Scientist: The surface in question is the nucleotide-binding cleft of a bacterial adenylate kinase, and the binder that covers it is a nanobody.

The target's sequence is MYLIILGPPGAGKGTQSVLIAQKLGIKHLSTGEILRQAVTESTTLGLKAKEVMDSGNLVSDDIMIGIIKEAISDESAKKGFILDGFPRTIQQAEELDKIMDSLGYSSARVINITLDDNELIRRMLGRGRKDDTAETIKNRLNVYKEQTAPVKEHYSKKSAVFDIYGIGSINEINDRILEVLK

The starting nanobody is QVQLQESGGGLVQAGGSLRLSCAASERIDTFYAMGWFRQGPGKEREFAAAIRLRDGSTYYADSVKGRFTISRDNDKNTVYLQMNSLKPDDTAVYYCAAQFYATGFGVDFEDEFDYWGQGTQVTVSS

Co-folded model of the target and the binder:
Amino acid sequence: MYLIILGPPGAGKGTQSVLIAQKLGIKHLSTGEILRQAVTESTTLGLKAKEVMDSGNLVSDDIMIGIIKEAISDESAKKGFILDGFPRTIQQAEELDKIMDSLGYSSARVINITLDDNELIRRMLGRGRKDDTAETIKNRLNVYKEQTAPVKEHYSKKSAVFDIYGIGSINEINDRILEVLK
Amino acid sequence: QVQLQESGGGLVQAGGSLRLSCAASERIDTFYAMGWFRQGPGKEREFAAAIRLRDGSTYYADSVKGRFTISRDNDKNTVYLQMNSLKPDDTAVYYCAAQFYATGFGVDFEDEFDYWGQGTQVTVSS
Repeated sequence: MYLIILGPPGAGKGTQSVLIAQKLGIKHLSTGEILRQAVTESTTLGLKAKEVMDSGNLVSDDIMIGIIKEAISDESAKKGFILDGFPRTIQQAEELDKIMDSLGYSSARVINITLDDNELIRRMLGRGRKDDTAETIKNRLNVYKEQTAPVKEHYSKKSAVFDIYGIGSINEINDRILEVLK
Repeated sequence: QVQLQESGGGLVQAGGSLRLSCAASERIDTFYAMGWFRQGPGKEREFAAAIRLRDGSTYYADSVKGRFTISRDNDKNTVYLQMNSLKPDDTAVYYCAAQFYATGFGVDFEDEFDYWGQGTQVTVSS
């Protein structure tokens, strides 16, 4: 019932997380929507996050963790959720576990969409950004992997990670995900 | 919640032009980026164009570069896609999308976009 979706940029995480949420009747929690809601509601952490985002910076782990705590404490999250874009660091993963324990939720399961790096690079180069080269794209993917490897390892110790091959149609990938969630 | 409404689709002859509009229910200058994705018959949805709303930087798929222009009007909370020199291969449902928060991976990946419109059909006859 409580899910985390992981995958490199371009793996289709957003499409799959929306489909999973719809099919399981659980809430889709994207980092962008959670931040927008906090800002719109003028919460203390939402206003802090807005200040950072308006300056062109990334929101710190402490602010993000607090905003996520507010979102998953909401009544609508009790029936279940899939987190999209969080956690992205080991600190975020450890704090999420503490928050979920304090709320009486069962442990999260992780859906990890896998895709060959060469295929990701090919897809990204076809988008025509003038500052994207195969080398700059590889560097961004390596940063992603370095940040998420501890997150994946953390949940692997709990036998909670399901690697899903990310090549195929939207429905083929979704069927692979639903099969492992049975 | 955030709603995006596309308009301007329709039937057009090859070589023609259309302008798509995407009106947002909130101020677009609060988003990090807005863009257009398209899904042709029997194809996966693919990136077409995006604009970063803080600095106006624009991004285009290779297949549309030089023919499509993305722009915005902050006062009308609207993003536009001007499509010139249209080809039958441009036939698709065009989706407007918005990204509230940057994750550092760019504006051309659909899984980074939080909000989506219902889509508008563009049909280019030969």

What touches what?

Colleague: Numbering sequentially along each chain, the nanobody's CDR3 does most of the work. It runs from a helical patch around the target's Leu35 and Met53 to the glycine-rich loop at Pro9 to Lys13, passing several arginines. Every structure and outcome here is calculated, with none measured. Each mutant is compared with the template, meaning the best design so far.

Scientist: What does Glu26Ile do in the nanobody's CDR1?

Colleague: The predicted effect is positive, and this mutant becomes the template. Glu26 forms a salt bridge with the target's Arg36, whereas isoleucine only grazes it. That loss hardly explains a gain, but contacts change elsewhere too: framework Glu44 pairs with the target's Arg122, and the binder's Phe109 reaches Arg140.

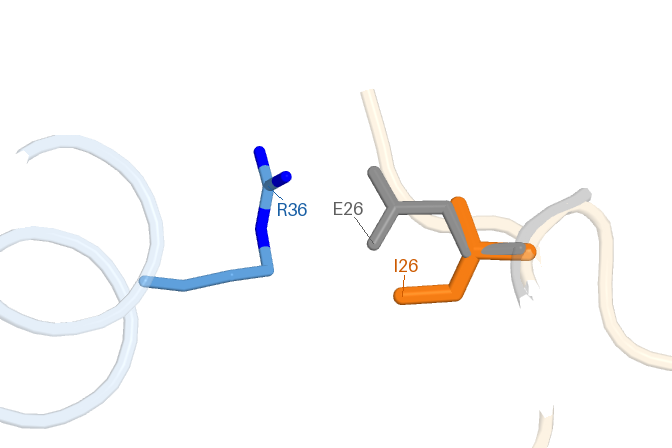
Glu26Ile beside the target's Arg36, with the old side chain gray, the new one orange and target residues blue. Dashes in these pictures mark polar contacts in a single prediction; the text goes by what most predictions agree on, which may be fewer bonds.

Scientist: And Tyr101Leu/Phe109Gln, in CDR3?

Colleague: Predicted affinity is far lower, and the model cannot place the nanobody reliably. Tyr101 normally lies against the target's Thr31, Gly32, Leu35 and Met64, and Phe109 against Pro9, Met124, Arg127 and Arg140. Removing both rings probably sacrifices much nonpolar contact, though I can't apportion the blame.

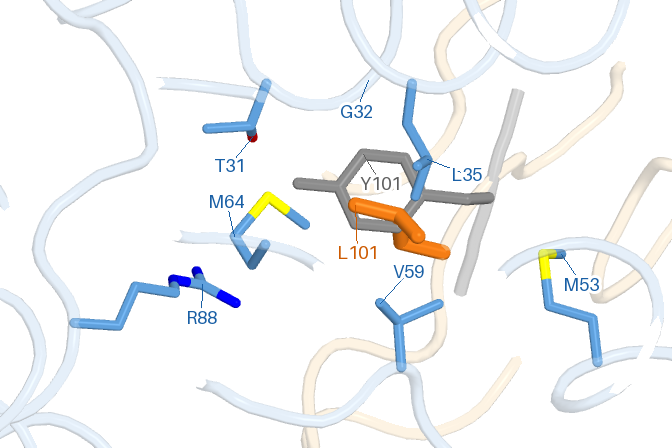
Tyr101Leu, with the target's Thr31, Leu35, Met53 and Met64 around it.

Scientist: How does Gly104Ile/Val107Ala fare?

Colleague: It comes out behind in the prediction. Gly104 just brushes the target's Leu58, while isoleucine reaches Val143. Val107 has a faint contact with the target's Arg129, and alanine keeps no lasting contact. The loop may need glycine's flexibility, but either mutation could be responsible.

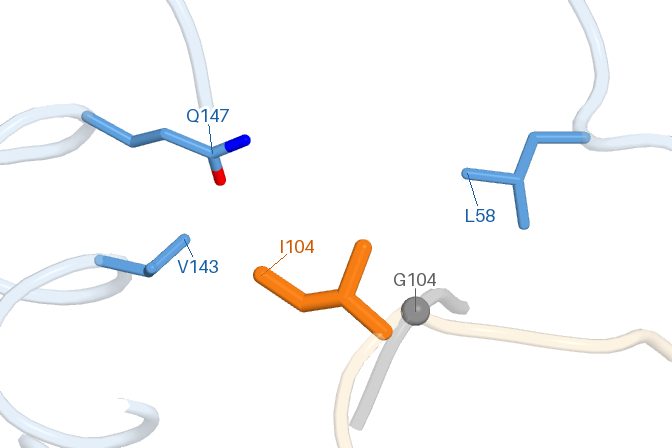
Gly104Ile near the target's Leu58, Val143 and Gln147.

Scientist: What about Phe105Tyr/Phe109Leu?

Colleague: Predicted affinity is higher, so both mutations enter the template. Tyr105 keeps phenylalanine's contacts with the target's Pro9 and Tyr144, adds Arg140 and Val143, and hydrogen-bonds to the backbone of Tyr144, which its new hydroxyl makes possible. Leu109 retains Pro9 and Arg140 but lets go of Met124 and Arg127. The added bond is a plausible benefit, although the credit belongs to the pair.

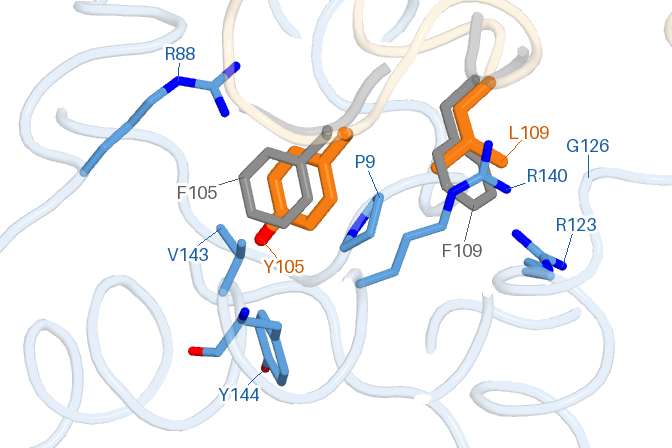
Phe105Tyr/Phe109Leu among the target's Pro9, Arg140, Val143 and Tyr144.

Scientist: Suppose the binder carries Asp111Glu/Tyr115Arg.

Colleague: The predicted effect is strongly negative, with no dependable docking arrangement. Asp111 hydrogen-bonds to the target's backbone from Gly10 to Lys13 and forms a salt bridge with Lys13, much as a phosphate might. Glutamate may be too long for that fit. Tyr115 rests on the target's Glu33 and hydrogen-bonds to it, and an arginine there could be repelled by nearby Arg36. Either might cause the loss.

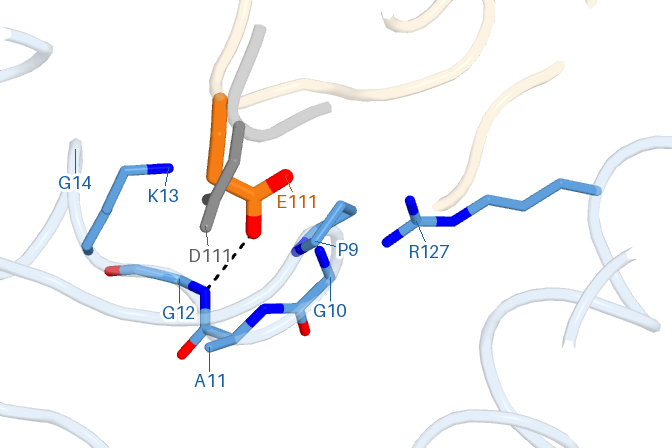
Asp111Glu at the target's loop from Pro9 to Gly14.

Scientist: Where does Asp108Thr/Glu112Asp land?

Colleague: Far behind the template in the prediction. Asp108 has salt bridges to the target's Arg129 and Arg140, while threonine merely leans on Arg127. Glu112 pairs with the target's Arg88, but aspartate, one carbon shorter, holds no steady contact. Losing charge pairs at both positions probably explains it.

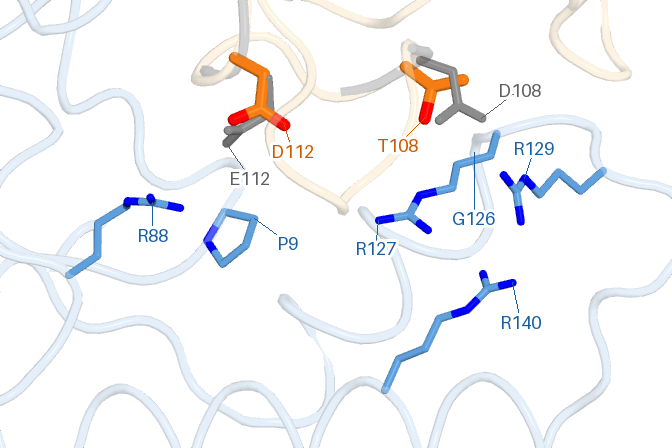
Asp108Thr/Glu112Asp with the target's Arg88, Arg127, Arg129 and Arg140.

Scientist: What happens with Ile26Glu, restoring the original residue?

Colleague: Predicted affinity is lower. The salt bridge to the target's Arg36 returns, while the binder's Asp62 loses a hydrogen bond to the backbone of Lys130. Isoleucine is now preferred in two backgrounds, though the local contacts don't show why. An exposed salt bridge may be worth little, since water already solvates both charges well.

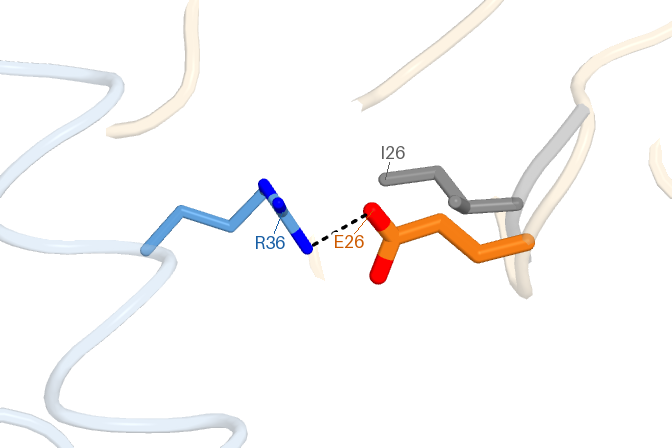
Ile26Glu next to the target's Arg36.

Scientist: And Asp108Trp on its own?

Colleague: That has a large negative predicted effect. The salt bridges with the target's Arg129 and Arg140 give way to a hydrogen bond between the backbones of Trp108 and the target's Arg127, and the nanobody shifts. In this arrangement, a small acid seems to suit the arginine cluster much better than a bulky, neutral ring.

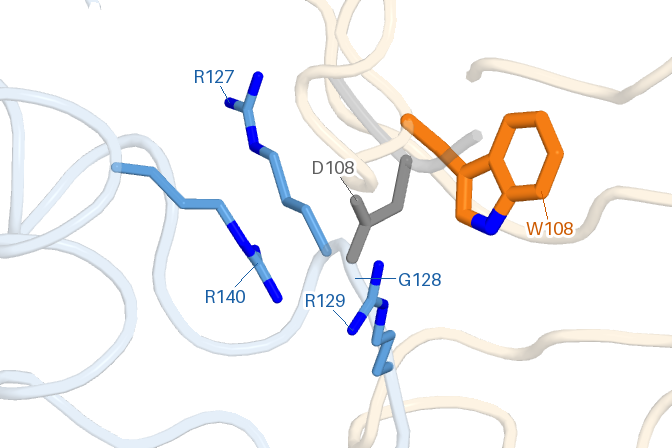
Asp108Trp beside the target's Arg127, Arg129 and Arg140.

Scientist: What is the result for Glu110Asp/Asp111Thr?

Colleague: This mutant comes out ahead in the prediction and takes over as the template. Glu110 has no stable partner, but Asp110 touches the target's Pro9 and hydrogen-bonds to the backbone of Gly10. Thr111 gives up aspartate's backbone bonds and salt bridge, resting instead against Pro9 and Lys13.

The nanobody also settles differently. Framework Glu44 loses the target's Arg122 but meets Gly10 and Leu115, and framework Arg45 makes a backbone-to-backbone hydrogen bond with Gly10. I infer that sharing this loop between CDR3 and the framework outweighs the bonds surrendered.

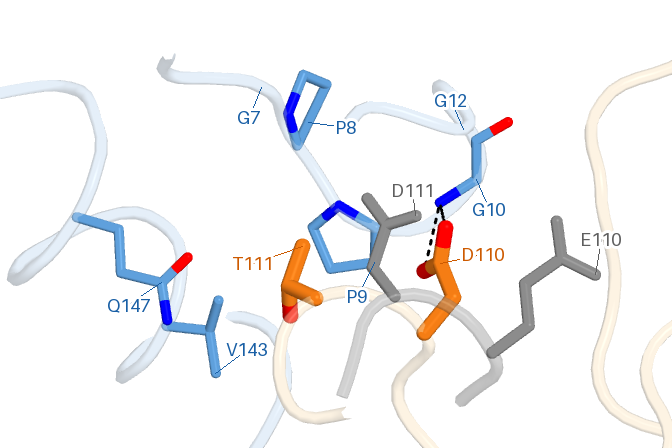
Glu110Asp/Asp111Thr near the target's Pro8, Pro9, Gly10 and Gly12.

Scientist: How about Glu112Val?

Colleague: Predicted affinity drops sharply, and no trustworthy placement emerges. Glu112 has a salt bridge with the target's Arg88 and a hydrogen bond to Gln147, and valine's side chain can make neither. Together with the earlier mutant containing Asp112, this suggests that both charge and reach matter.

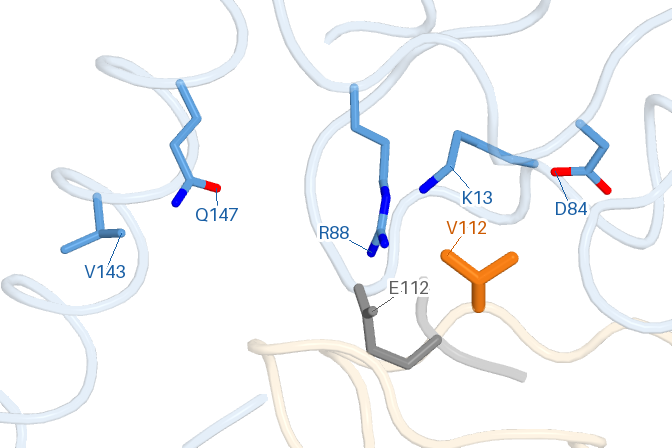
Glu112Val with the target's Lys13, Arg88 and Gln147.

Scientist: What does Thr111Asp do, with Asp110 left in place?

Colleague: Its predicted effect is negative. Aspartate recovers the backbone hydrogen bonds from the target's Gly10 to Lys13, and the Lys13 salt bridge. But the nanobody moves again: its Glu44 and Arg45 lose their hold on Gly10, and Glu44 comes near the like-charged Glu119 of the target. So threonine itself is favored in this background, probably because it permits the framework contacts.

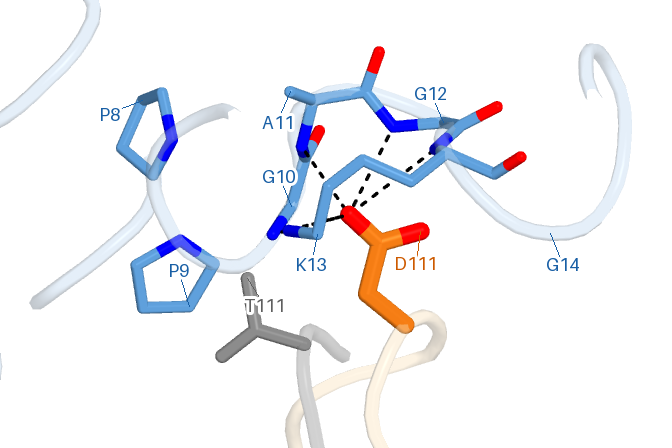
Thr111Asp against the target's loop from Pro8 to Gly14.

Scientist: And the combination Phe100Leu/Asp114Phe?

Colleague: It falls far behind in the prediction, leaving the binder's position uncertain. Phe100 covers the target's Gly32, Leu35, Arg36 and Met53. Asp114 hydrogen-bonds to Ser30 and the backbone of Gly32. One mutation shrinks a nonpolar contact and the other puts a ring in a polar spot, and this mutant cannot separate them.

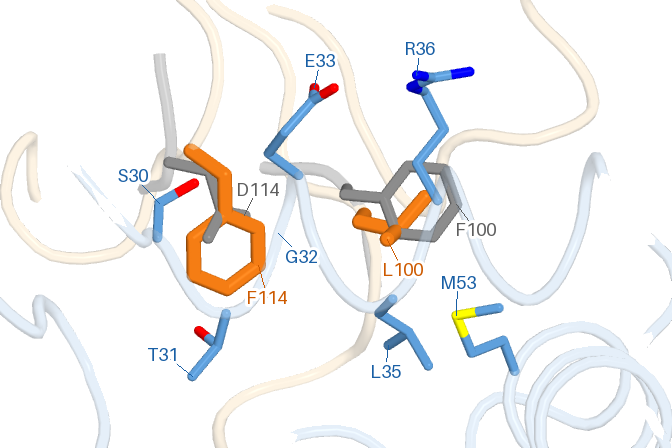
Phe100Leu/Asp114Phe with the target's Ser30, Gly32, Leu35, Arg36 and Met53.

Scientist: What about Asp114Ser?

Colleague: Predicted affinity is much lower. Serine keeps the hydrogen bond to the backbone of the target's Gly32, but loses the one to Ser30 and the close fit against both. Polarity alone seems insufficient. Aspartate's carboxylate can span the two residues, and its charge probably suits the start of the helix there.

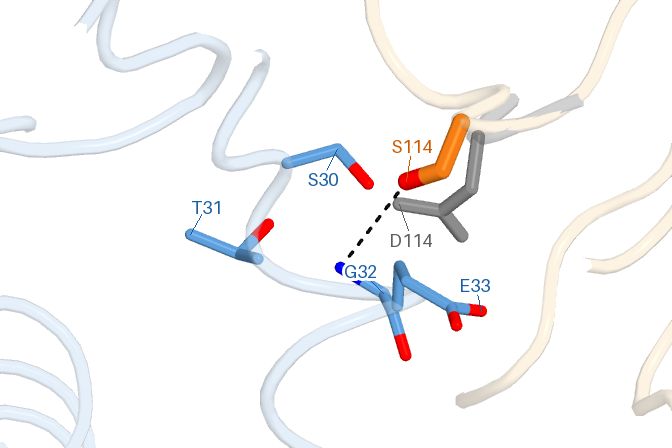
Asp114Ser beside the target's Ser30, Thr31, Gly32 and Glu33.

Scientist: How does Gly104Phe compare?

Colleague: The prediction puts it behind the template. Like isoleucine earlier, phenylalanine reaches the target's Val143, where glycine only skims Leu58. Meanwhile the binder's Asp114 loses its grip on Ser30. Both mutants with bulk at 104 do worse, so I suspect a large side chain disturbs the way CDR3 sits.

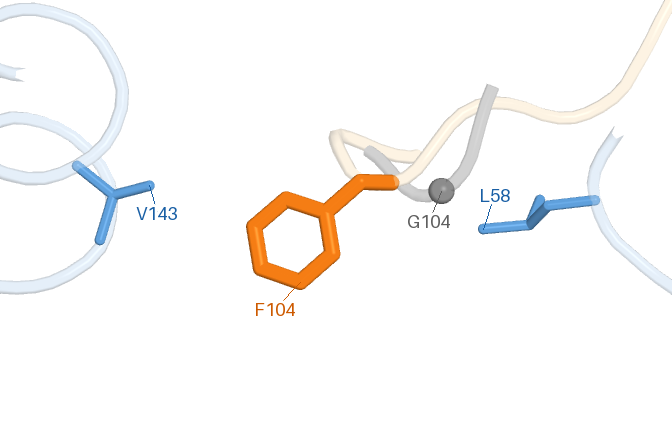
Gly104Phe with the target's Leu58 and Val143.

Scientist: And Phe100Leu by itself?

Colleague: The predicted effect is heavily negative, and the model finds no convincing complex. This mutation is therefore damaging even with Asp114 intact. Leucine is still hydrophobic, but it presumably cannot match the flat ring's coverage of the target's Gly32, Leu35, Arg36 and Met53.

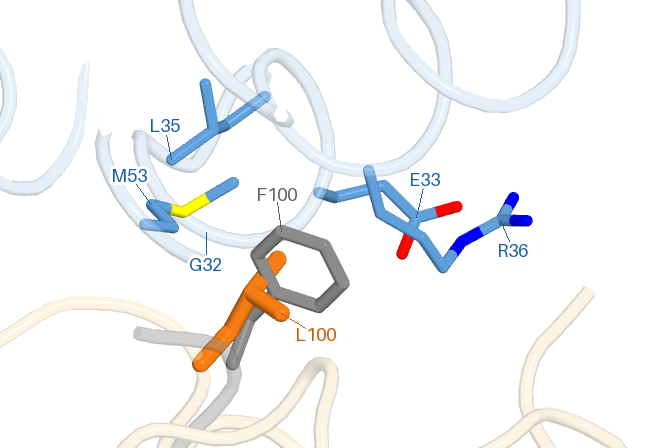
Phe100Leu facing the target's Gly32, Leu35, Arg36 and Met53.

Scientist: Which design is best overall, then?

Colleague: The template carrying Glu26Ile/Phe105Tyr/Phe109Leu/Glu110Asp/Asp111Thr. Its predicted affinity is far higher than the starting nanobody's, and its interface is modelled with confidence.

Its sequence is QVQLQESGGGLVQAGGSLRLSCAASIRIDTFYAMGWFRQGPGKEREFAAAIRLRDGSTYYADSVKGRFTISRDNDKNTVYLQMNSLKPDDTAVYYCAAQFYATGYGVDLDTEFDYWGQGTQVTVSS

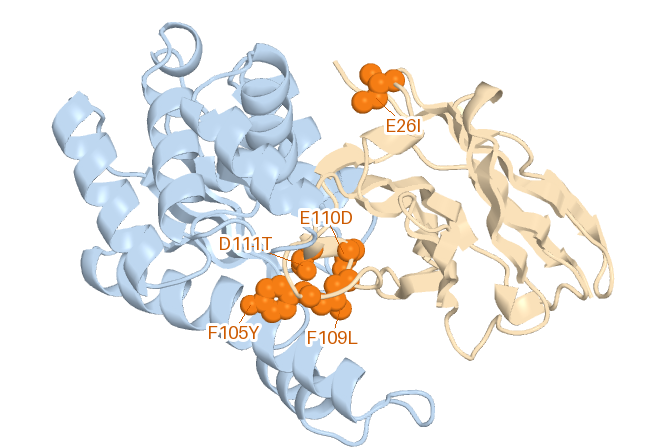
The final complex, with the target pale blue, the binder pale orange and the side chains that differ from the start as orange spheres.

Scientist: What does this target want from a binder?

Colleague: The predictions favor aromatic rings over its Leu35 and Met53 patch: Phe100 most clearly, and probably Tyr101, which is changed only in a pair. They favor acids of the right length, with Glu112 reaching the target's Arg88 and Gln147, and Asp114 spanning Ser30 and Gly32. Asp108 is worth keeping too, although its evidence predates the shift to the final arrangement.

At the glycine-rich loop, they favor Asp110 with a small, neutral Thr111, leaving framework Glu44 and Arg45 to engage the target's Gly10. Tyr105 and Leu109, supported as a pair, end up against the helix around the target's Val143, with Tyr105 now hydrogen-bonding to Glu146. Isoleucine is preferred to glutamate at binder position 26.

The predictions argue against bulk at binder positions 104 and 108, losing the ring at 100, and shortening or neutralizing the acids at 112 and 114. They also discourage adding a salt bridge for its own sake, since those restored at 26 and 111 both come with lower predicted affinity.